# Changing a nanobody against an MmcQ/YjbR family protein, step by step

The target is an MmcQ/YjbR family DNA-binding protein from a Patescibacteria bacterium.

Target sequence: MTLTSLIDYAMDRPGSSQDFPFDQETMVIRVGGKIFLLTNVTRWQDGEAHVNLKCDPARAIQLHEAFSSITPGYHMNKKHWNTVLVDEGELSDDEIFAMVDDSYRLVADSLTKKLKTELGMV

Starting nanobody: QVQLQESGGGLVQAGGSLRLSCAASGRNESIVEAGWFRQAPGTEREFVAAILVGGGSEYYADSVKGRFTISIDKAKNTVYLQMNSLKPEDTAVYYCAALIEDIDDLLSFYWGQGTQVTVSS

Computed backbone of the complex, before any changes:
Amino acid sequence: MTLTSLIDYAMDRPGSSQDFPFDQETMVIRVGGKIFLLTNVTRWQDGEAHVNLKCDPARAIQLHEAFSSITPGYHMNKKHWNTVLVDEGELSDDEIFAMVDDSYRLVADSLTKKLKTELGMV
Amino acid sequence: QVQLQESGGGLVQAGGSLRLSCAASGRNESIVEAGWFRQAPGTEREFVAAILVGGGSEYYADSVKGRFTISIDKAKNTVYLQMNSLKPEDTAVYYCAALIEDIDDLLSFYWGQGTQVTVSS
Repeated sequence: MTLTSLIDYAMDRPGSSQDFPFDQETMVIRVGGKIFLLTNVTRWQDGEAHVNLKCDPARAIQLHEAFSSITPGYHMNKKHWNTVLVDEGELSDDEIFAMVDDSYRLVADSLTKKLKTELGMV
Repeated sequence: QVQLQESGGGLVQAGGSLRLSCAASGRNESIVEAGWFRQAPGTEREFVAAILVGGGSEYYADSVKGRFTISIDKAKNTVYLQMNSLKPEDTAVYYCAALIEDIDDLLSFYWGQGTQVTVSS
């Protein structure tokens, strides 16, 4: 898994855009202005590559038990984000891409019907 | 509605120190990542420092490395910028910014109103 392949896959989702809210290191990918992917791009060079993705809470518990490379995200009081440790090699590219799809769908489903139409998603 | 409020700015002599605070208010939202930017008159806003809450990762602009330290108090939802060895070129309005997870578990980005820091020679 490379940073470029992750970005290309995520940006291929309808209505996706990328930006750096803190200028240099944290990249986010949004759908309809809402974040579905967050990663620190410099950590990919340091062997500490990780990506933060939205996840259903019940599914997140199962993933934490099944994979050491999946831990609770930044927010400890809300169990809706996972951190995926990419460089540990436990997860295939296809498994990580499936988690990107799930995060995208969860965030996209929160958008209004009008905004979905404007973005070509319906 | 979430608001970010900076405090701790002021006038200080070169070589001095200041500690800026940025408090997040609103519903019981949590800061995921926070940072500081600054803008001097007639210049573009520039990045100063940021901290990822869950990983403890900190990163700094080259111009402030070794002099400034960012930190967070999760219990208070407050971000700090400790500024040491201040120089006249550090004079600017300092803005807090944060990625905050709201009650719907969406991440949104917020800006503070700014606090003036003036470093005299």

All structures and binding effects here come from computation, not from measurement.

## Step 1: G54S and L107I

The nanobody's G54, in CDR2, only grazes target Y74, while L107, in CDR3, rests against target I35 and W81. All told, the G54S/L107I variant is predicted to bind far more strongly, and it becomes the working design.

S54 hydrogen-bonds to target T83, and I107 keeps both of leucine's partners. The added hydroxyl and a better-fitting hydrophobic shape may both help, but their shares cannot be separated.

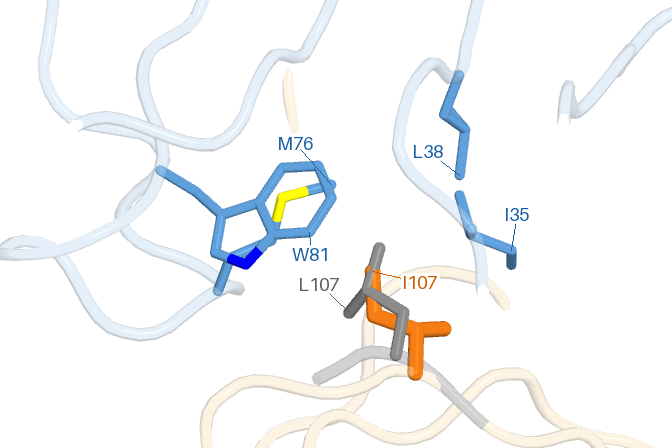
L107I among target I35, L38, M76 and W81, with the old side chain in gray, the new one in orange and target residues in blue. Here and below, any dashes link polar atoms that lie close in one sampled model; the text counts only contacts that most of the models share.

## Step 2: G35P and L106I

G35, in CDR1, lightly touches target F22, and L106, in CDR3, skims target K54, V107, S110 and K114. If G35P and L106I are introduced, the predicted verdict for binding is severe impairment, so neither is kept.

The nanobody cannot be placed reliably, which leaves no contacts to interpret. One guess is that proline disturbs the strand around position 35.

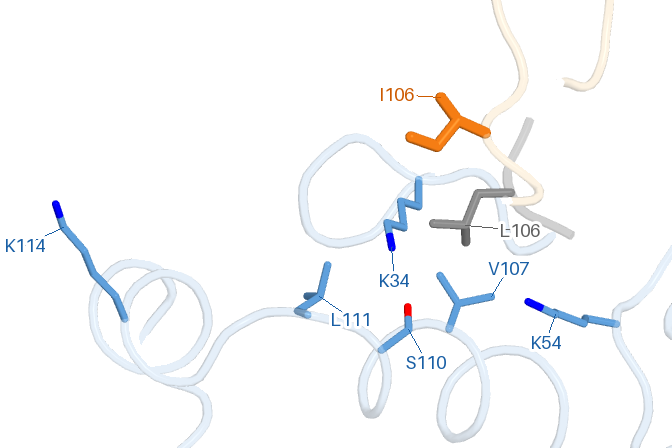
L106I near target K34, K54, V107, S110 and K114.

## Step 3: L99M, I103D and F109I

In CDR3, L99 and F109 both lie against target P21 and F22, while I103 has no lasting partner. The trio greatly weakens predicted binding and is dropped.

M99 reaches target V28 as well, and D103 finds no partner. I109 keeps target P21 but loses F22. Giving up that contact between aromatic rings is a plausible cost, though the other changes may contribute.

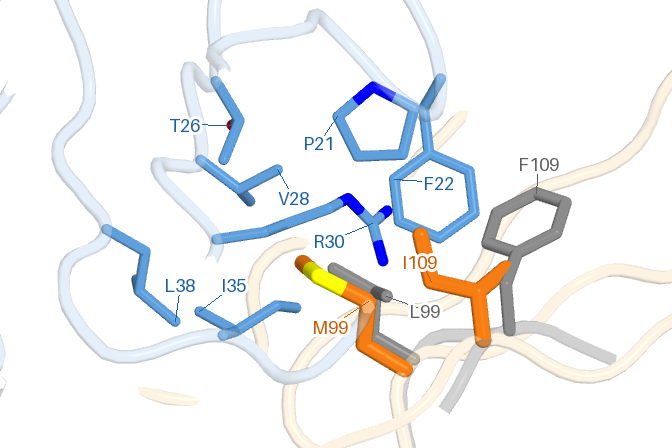
L99M and F109I with nearby target residues, including P21, F22 and V28.

## Step 4: E101S and D105G

CDR3's E101 brushes target H75 and W81. D105 leans on target H80 and hydrogen-bonds to it, while its backbone bonds to target W81. Introducing E101S and D105G is expected to raise binding, and both join the working design.

S101 nestles against target M76 and hydrogen-bonds to its backbone. G105 gives up H80 but keeps the W81 bond. The nanobody also gains bonds from its D102 backbone to target N77 and from framework K74 to target H75. Smaller, uncharged residues may let this acidic loop settle closer.

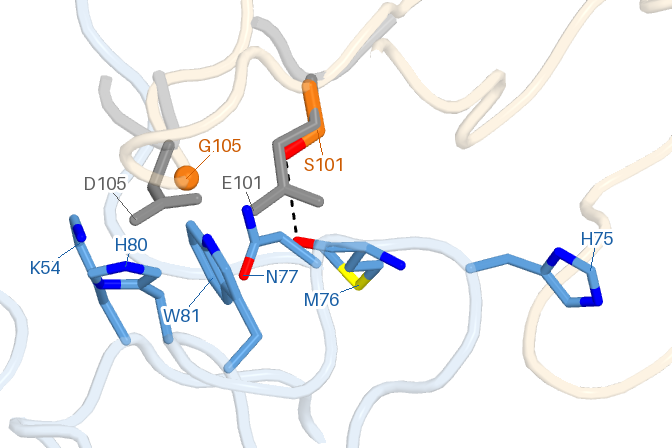
D105G and E101S beside target H75, M76, N77, H80 and W81.

## Step 5: L99K and G105D

The nanobody's L99 now contacts target P21, F22 and I35, and G105 has its backbone bond to target W81. All told, the L99K/G105D variant is modelled as binding far more weakly, so the working design stands.

No trustworthy arrangement of the complex emerges. Lysine would put a charge into a hydrophobic patch, and aspartate undoes part of step 4, so either could be responsible.

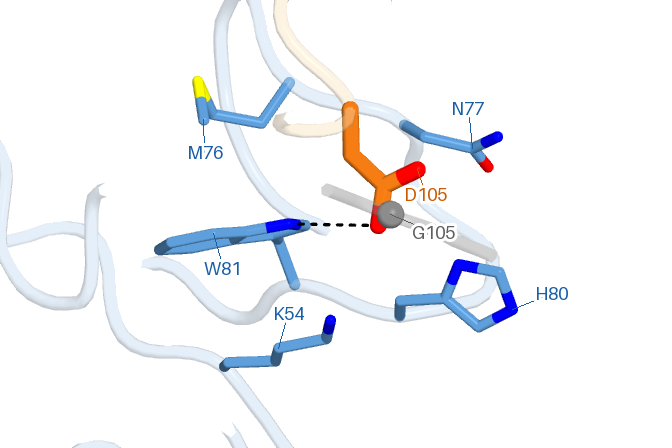
G105D with target K54, M76, N77, H80 and W81.

## Step 6: S30E and G105L

S30, in CDR1, just reaches target H75, and G105 bonds to target W81 through its backbone. With S30E and G105L, the computed verdict is a large impairment of binding, and both are discarded.

E30 meets target Y74 and hydrogen-bonds to the H75 backbone. L105 keeps the W81 bond and touches target H80. However, the nanobody moves, and its V32 and V53 lose target M76 and H75, respectively. The larger side chains may make their contacts at the expense of the overall fit.

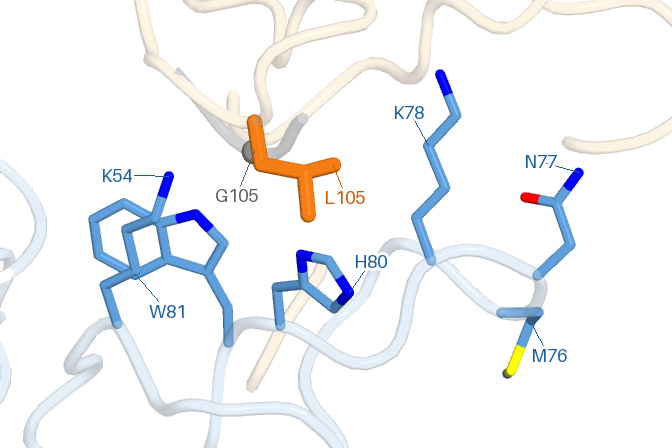
G105L near target K54, N77, K78, H80 and W81.

## Step 7: L52R, L99M and L106N

Three nanobody leucines change: CDR2's L52, which sits on target L38; L99, on target P21, F22 and I35; and L106, on target S110. The combination sharply weakens predicted binding and is not carried forward.

The modelled placement is too uncertain to explain why. Replacing two interface leucines with a charged and a polar residue probably costs hydrophobic packing.

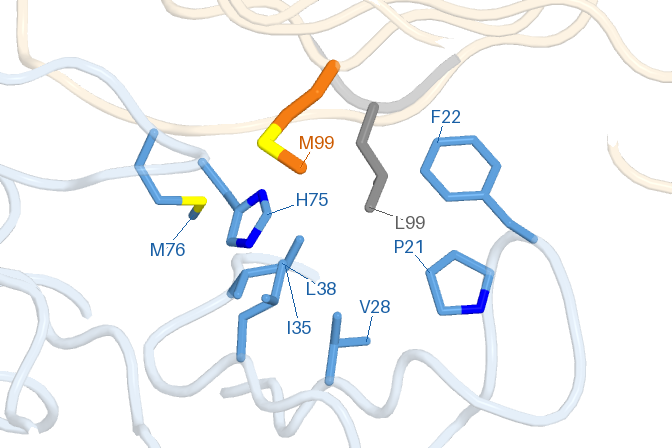
L99M amid target residues including P21, F22, I35 and L38.

## Step 8: S30Q and V53I

The nanobody's S30 grazes target H75, and its V53, in CDR2, rests on the same histidine. Introducing S30Q and V53I is predicted to leave binding about the same, so the working design keeps S30 and V53.

Q30 only skims target H75, M76 and N77, while I53 holds H75 as valine did. Apparently little is gained or lost at this edge.

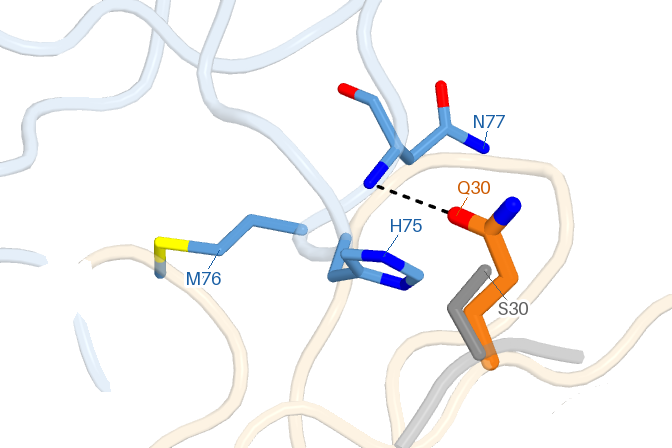
S30Q next to target H75, M76 and N77.

## Step 9: E33L, G55P and S108E

CDR1's E33 lies against target F22 and T26, hydrogen-bonding to the latter. CDR2's G55 brushes target R43, and CDR3's S108 brushes target K34. All told, this variant is predicted to bind more strongly, and all three changes enter the working design.

L33 keeps both neighbours without the hydrogen bond, P55 rests on target H50, and E108 forms a salt bridge with K34. The nanobody's V32 trades target M76 for L38 and Y74. Leucine plausibly suits the F22 ring better than a carboxylate does, and the charge pair may help, but no change is tested alone.

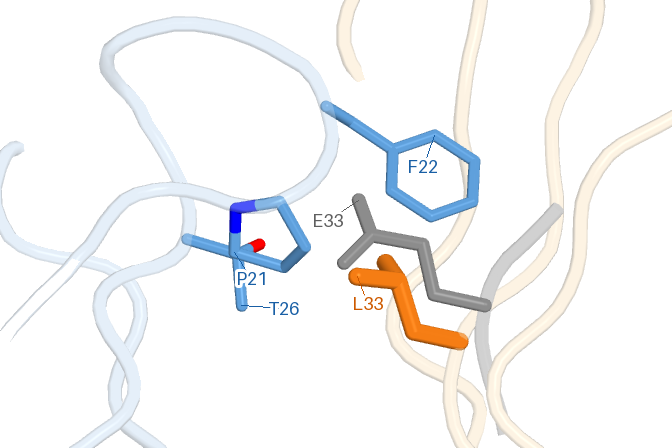
E33L beside target P21, F22 and T26.

## Step 10: R27A, A34L and I107Y

In CDR1, R27 and A34 make glancing contact with target M76 and F22, respectively. The nanobody's I107 sits against target I35 and W81. If these changes are made, the expected verdict is much poorer binding, so none is kept.

There is no dependable model of the new contacts. Tyrosine may be too bulky for isoleucine's place, or L34 may crowd the nanobody's own core.

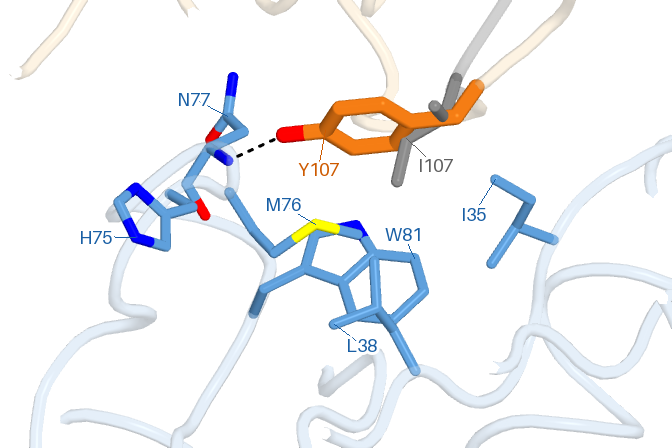
I107Y with target I35, L38, M76 and W81 among its surroundings.

## Step 11: G35R, D102E and F109V

On the nanobody, G35 grazes target F22, D102 bonds through its backbone to target N77, and F109 covers target P21 and F22. The three changes greatly weaken computed binding and are set aside.

R35 contacts F22 and forms a salt bridge with target D23, V109 retains both partners, and E102 loses the N77 bond. The nanobody slides, taking V32 off target L38 and Y74 and L33 off target T26. A new salt bridge seemingly cannot pay for that displacement.

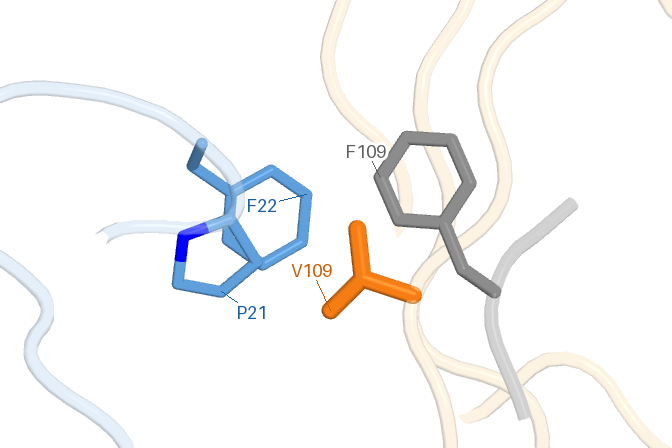
F109V against target P21 and F22.

## Step 12: R27L and S57T

The nanobody's R27 is at the fringe of target M76, and S57, in CDR2, skims target N40, R43 and H50. Introducing R27L and S57T is predicted to lower binding steeply, and the working design stays.

Neither new residue holds a contact, and the nanobody's V32 and L52 lose target L38 and H50, respectively. These modest losses do not readily explain so large an effect.

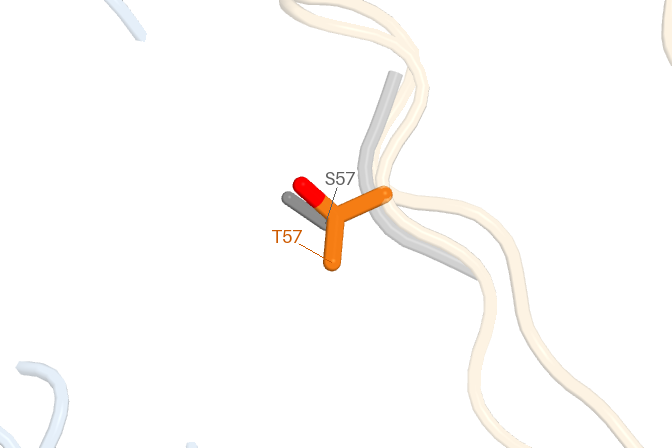
S57T, with the old binder overlaid on the new pose and no target residue near enough to draw.

## Step 13: A34T, G35Y and S57D

The nanobody's A34 and G35 lightly touch target F22, as S57 does target N40, R43 and H50. All told, the variant is expected to bind far more weakly and is dropped.

Y35 lies against F22, T34 and D57 have no stable partners, and the nanobody adopts a different pose. Together with proline and arginine, tyrosine hints that position 35 needs glycine, although each came with other changes.

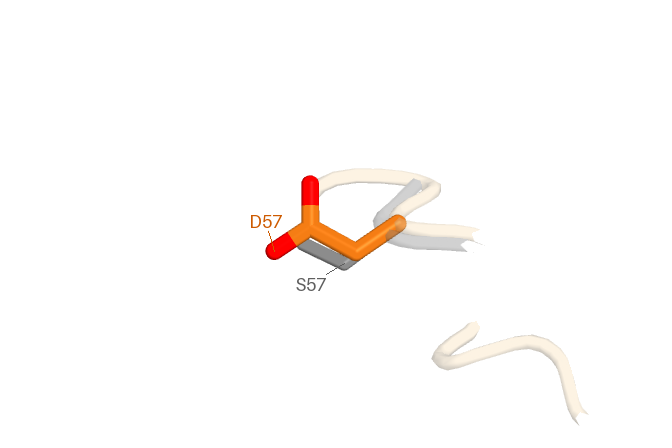
S57D, with the old binder superimposed on the new pose and no target residue within drawing range.

## Step 14: I103E and I107L

The backbone of the nanobody's I103 hydrogen-bonds to target H80, and I107 contacts target I35 and W81. If I103E and I107L go in, the modelled verdict for binding is heavy impairment, so both isoleucines remain.

E103 preserves the backbone bond. L107 keeps W81 but swaps I35 for target M76, and the nanobody repositions, losing contacts at V32 and L33. This fits a preference for isoleucine's shape at 107, as in step 1, though the extra charge at 103 could also matter.

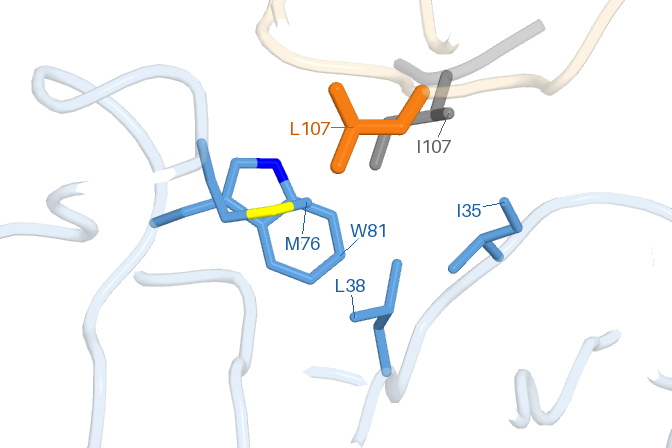
I107L among target I35, L38, M76 and W81.

## Step 15: L33I, S57T and I107V

The nanobody's L33 touches target F22 and T26, S57 brushes target N40, R43 and H50, and I107 rests on target I35 and W81. These conservative changes weaken predicted binding and are not retained.

I33 loses T26, and T57 has no steady partner. V107 contacts target I35 and M76 and makes a backbone-to-backbone bond with I35, but loses W81 as the nanobody moves. Side-chain length and branching appear to matter here, beyond hydrophobicity alone.

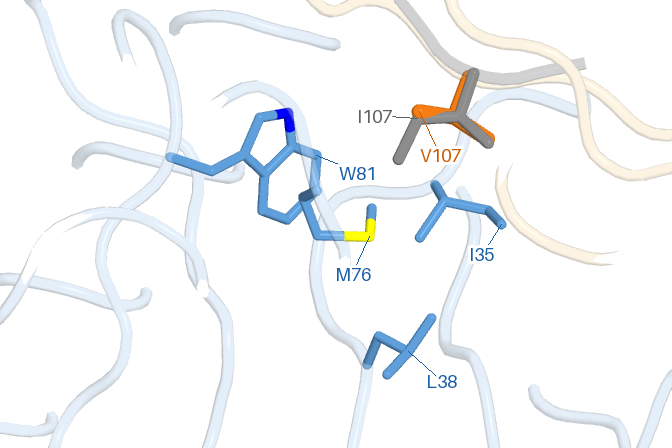
I107V with target I35, L38, M76 and W81.

## Step 16: N28R and L52V

CDR1's N28 bonds through its backbone to target N77, and CDR2's L52 now lies against target T26 and H50. Introducing N28R and L52V is expected to lower binding greatly, so neither is adopted.

R28 makes no lasting contact, and V52 meets target H75 in a displaced complex. The nanobody's S54 also loses a backbone bond to target N52. Valine may be too short to span leucine's partners, and the lost N77 bond could add to the cost.

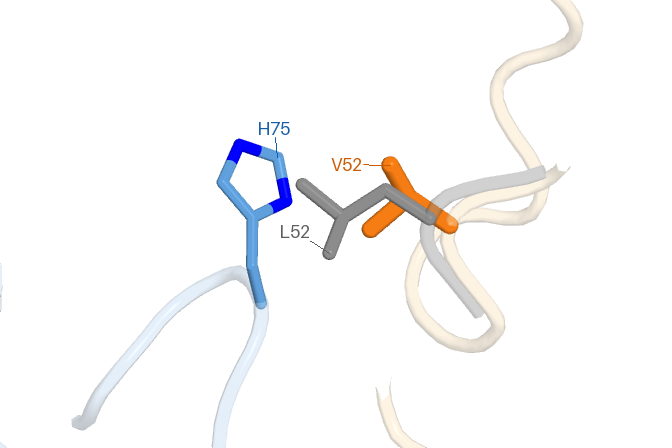
L52V near target H75, with the old binder laid over the new pose.

## Step 17: L33F, V53I and D102N

On the nanobody, L33 contacts target F22 and T26, V53 grazes target Y74, and D102 has its backbone bond to target N77. All told, this variant is computed to bind more weakly, leaving the working design unchanged.

F33 adds target P21, but I53 and N102 hold no contacts, and the nanobody's V32 loses target L38. Since V53I seemed tolerated in step 8, the missing N77 bond or the bulkier ring is the likelier cause.

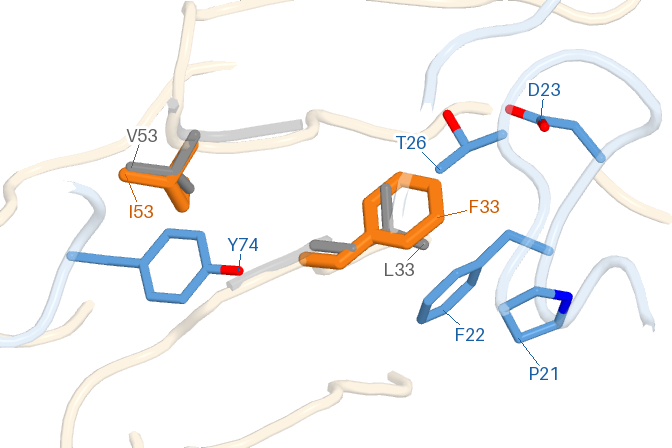
L33F and V53I with target P21, F22, D23, T26 and Y74.

## Step 18: D104L and L106P

In CDR3, D104's backbone bonds to target K54, and L106 leans on target S110. With D104L and L106P, the predicted verdict for binding is impairment, and both are left out.

L104 only brushes target K54 and H80, P106 contacts target K34, and the intervening G105 loses its bond to target W81. Proline may distort the loop, and removing an acid near K54 may also hurt.

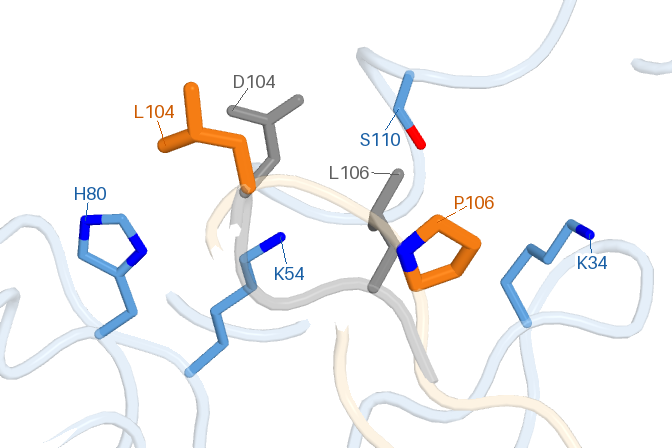
D104L and L106P near target K34, K54, H80 and S110.

## The final design and what this target wants

The best design overall is the one from step 9. It carries E33L, G54S, G55P, E101S, D105G, L107I and S108E, and is predicted to bind far better than the start, with a confidently modelled interface.

Final nanobody: QVQLQESGGGLVQAGGSLRLSCAASGRNESIVLAGWFRQAPGTEREFVAAILVSPGSEYYADSVKGRFTISIDKAKNTVYLQMNSLKPEDTAVYYCAALISDIDGLIEFYWGQGTQVTVSS

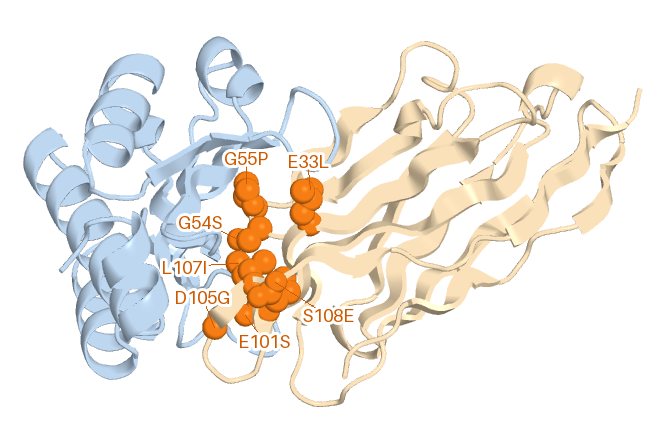
The whole final complex, with the target in pale blue, the nanobody in pale orange and side chains that differ from the start as orange spheres.

Because the changes came in groups, single-position preferences are inferences. The predictions favor hydrophobic cover for target F22, supplied by the nanobody's L33, F37, F47, A50, A97 and F109. They also favor leucine at 99 against target I35, isoleucine at 107 spanning target I35 and W81, and leucine at 52 against target T26 and H50. The nanobody's V32 sits on target L38 and Y74, contacts that many poorer variants disrupt.

On the polar side, the predictions favor a CDR3 whose backbone, from 101 to 105, bonds to target N77, H80, K54 and W81, with small residues at both ends of that stretch. Serine at 54 offers a hydroxyl to target T83, proline at 55 meets target H50, and glutamate at 108 pairs with target K34.

The predictions argue against replacing the nanobody's G35 or G105, putting a charge at 52 or 99, shrinking F109, or reshaping L33, L106 and I107. Even the lightly engaged R27 and S57 change only in poorer variants. Above all, they favor keeping the nanobody seated, since new contacts that come with a displaced pose do not improve predicted binding here.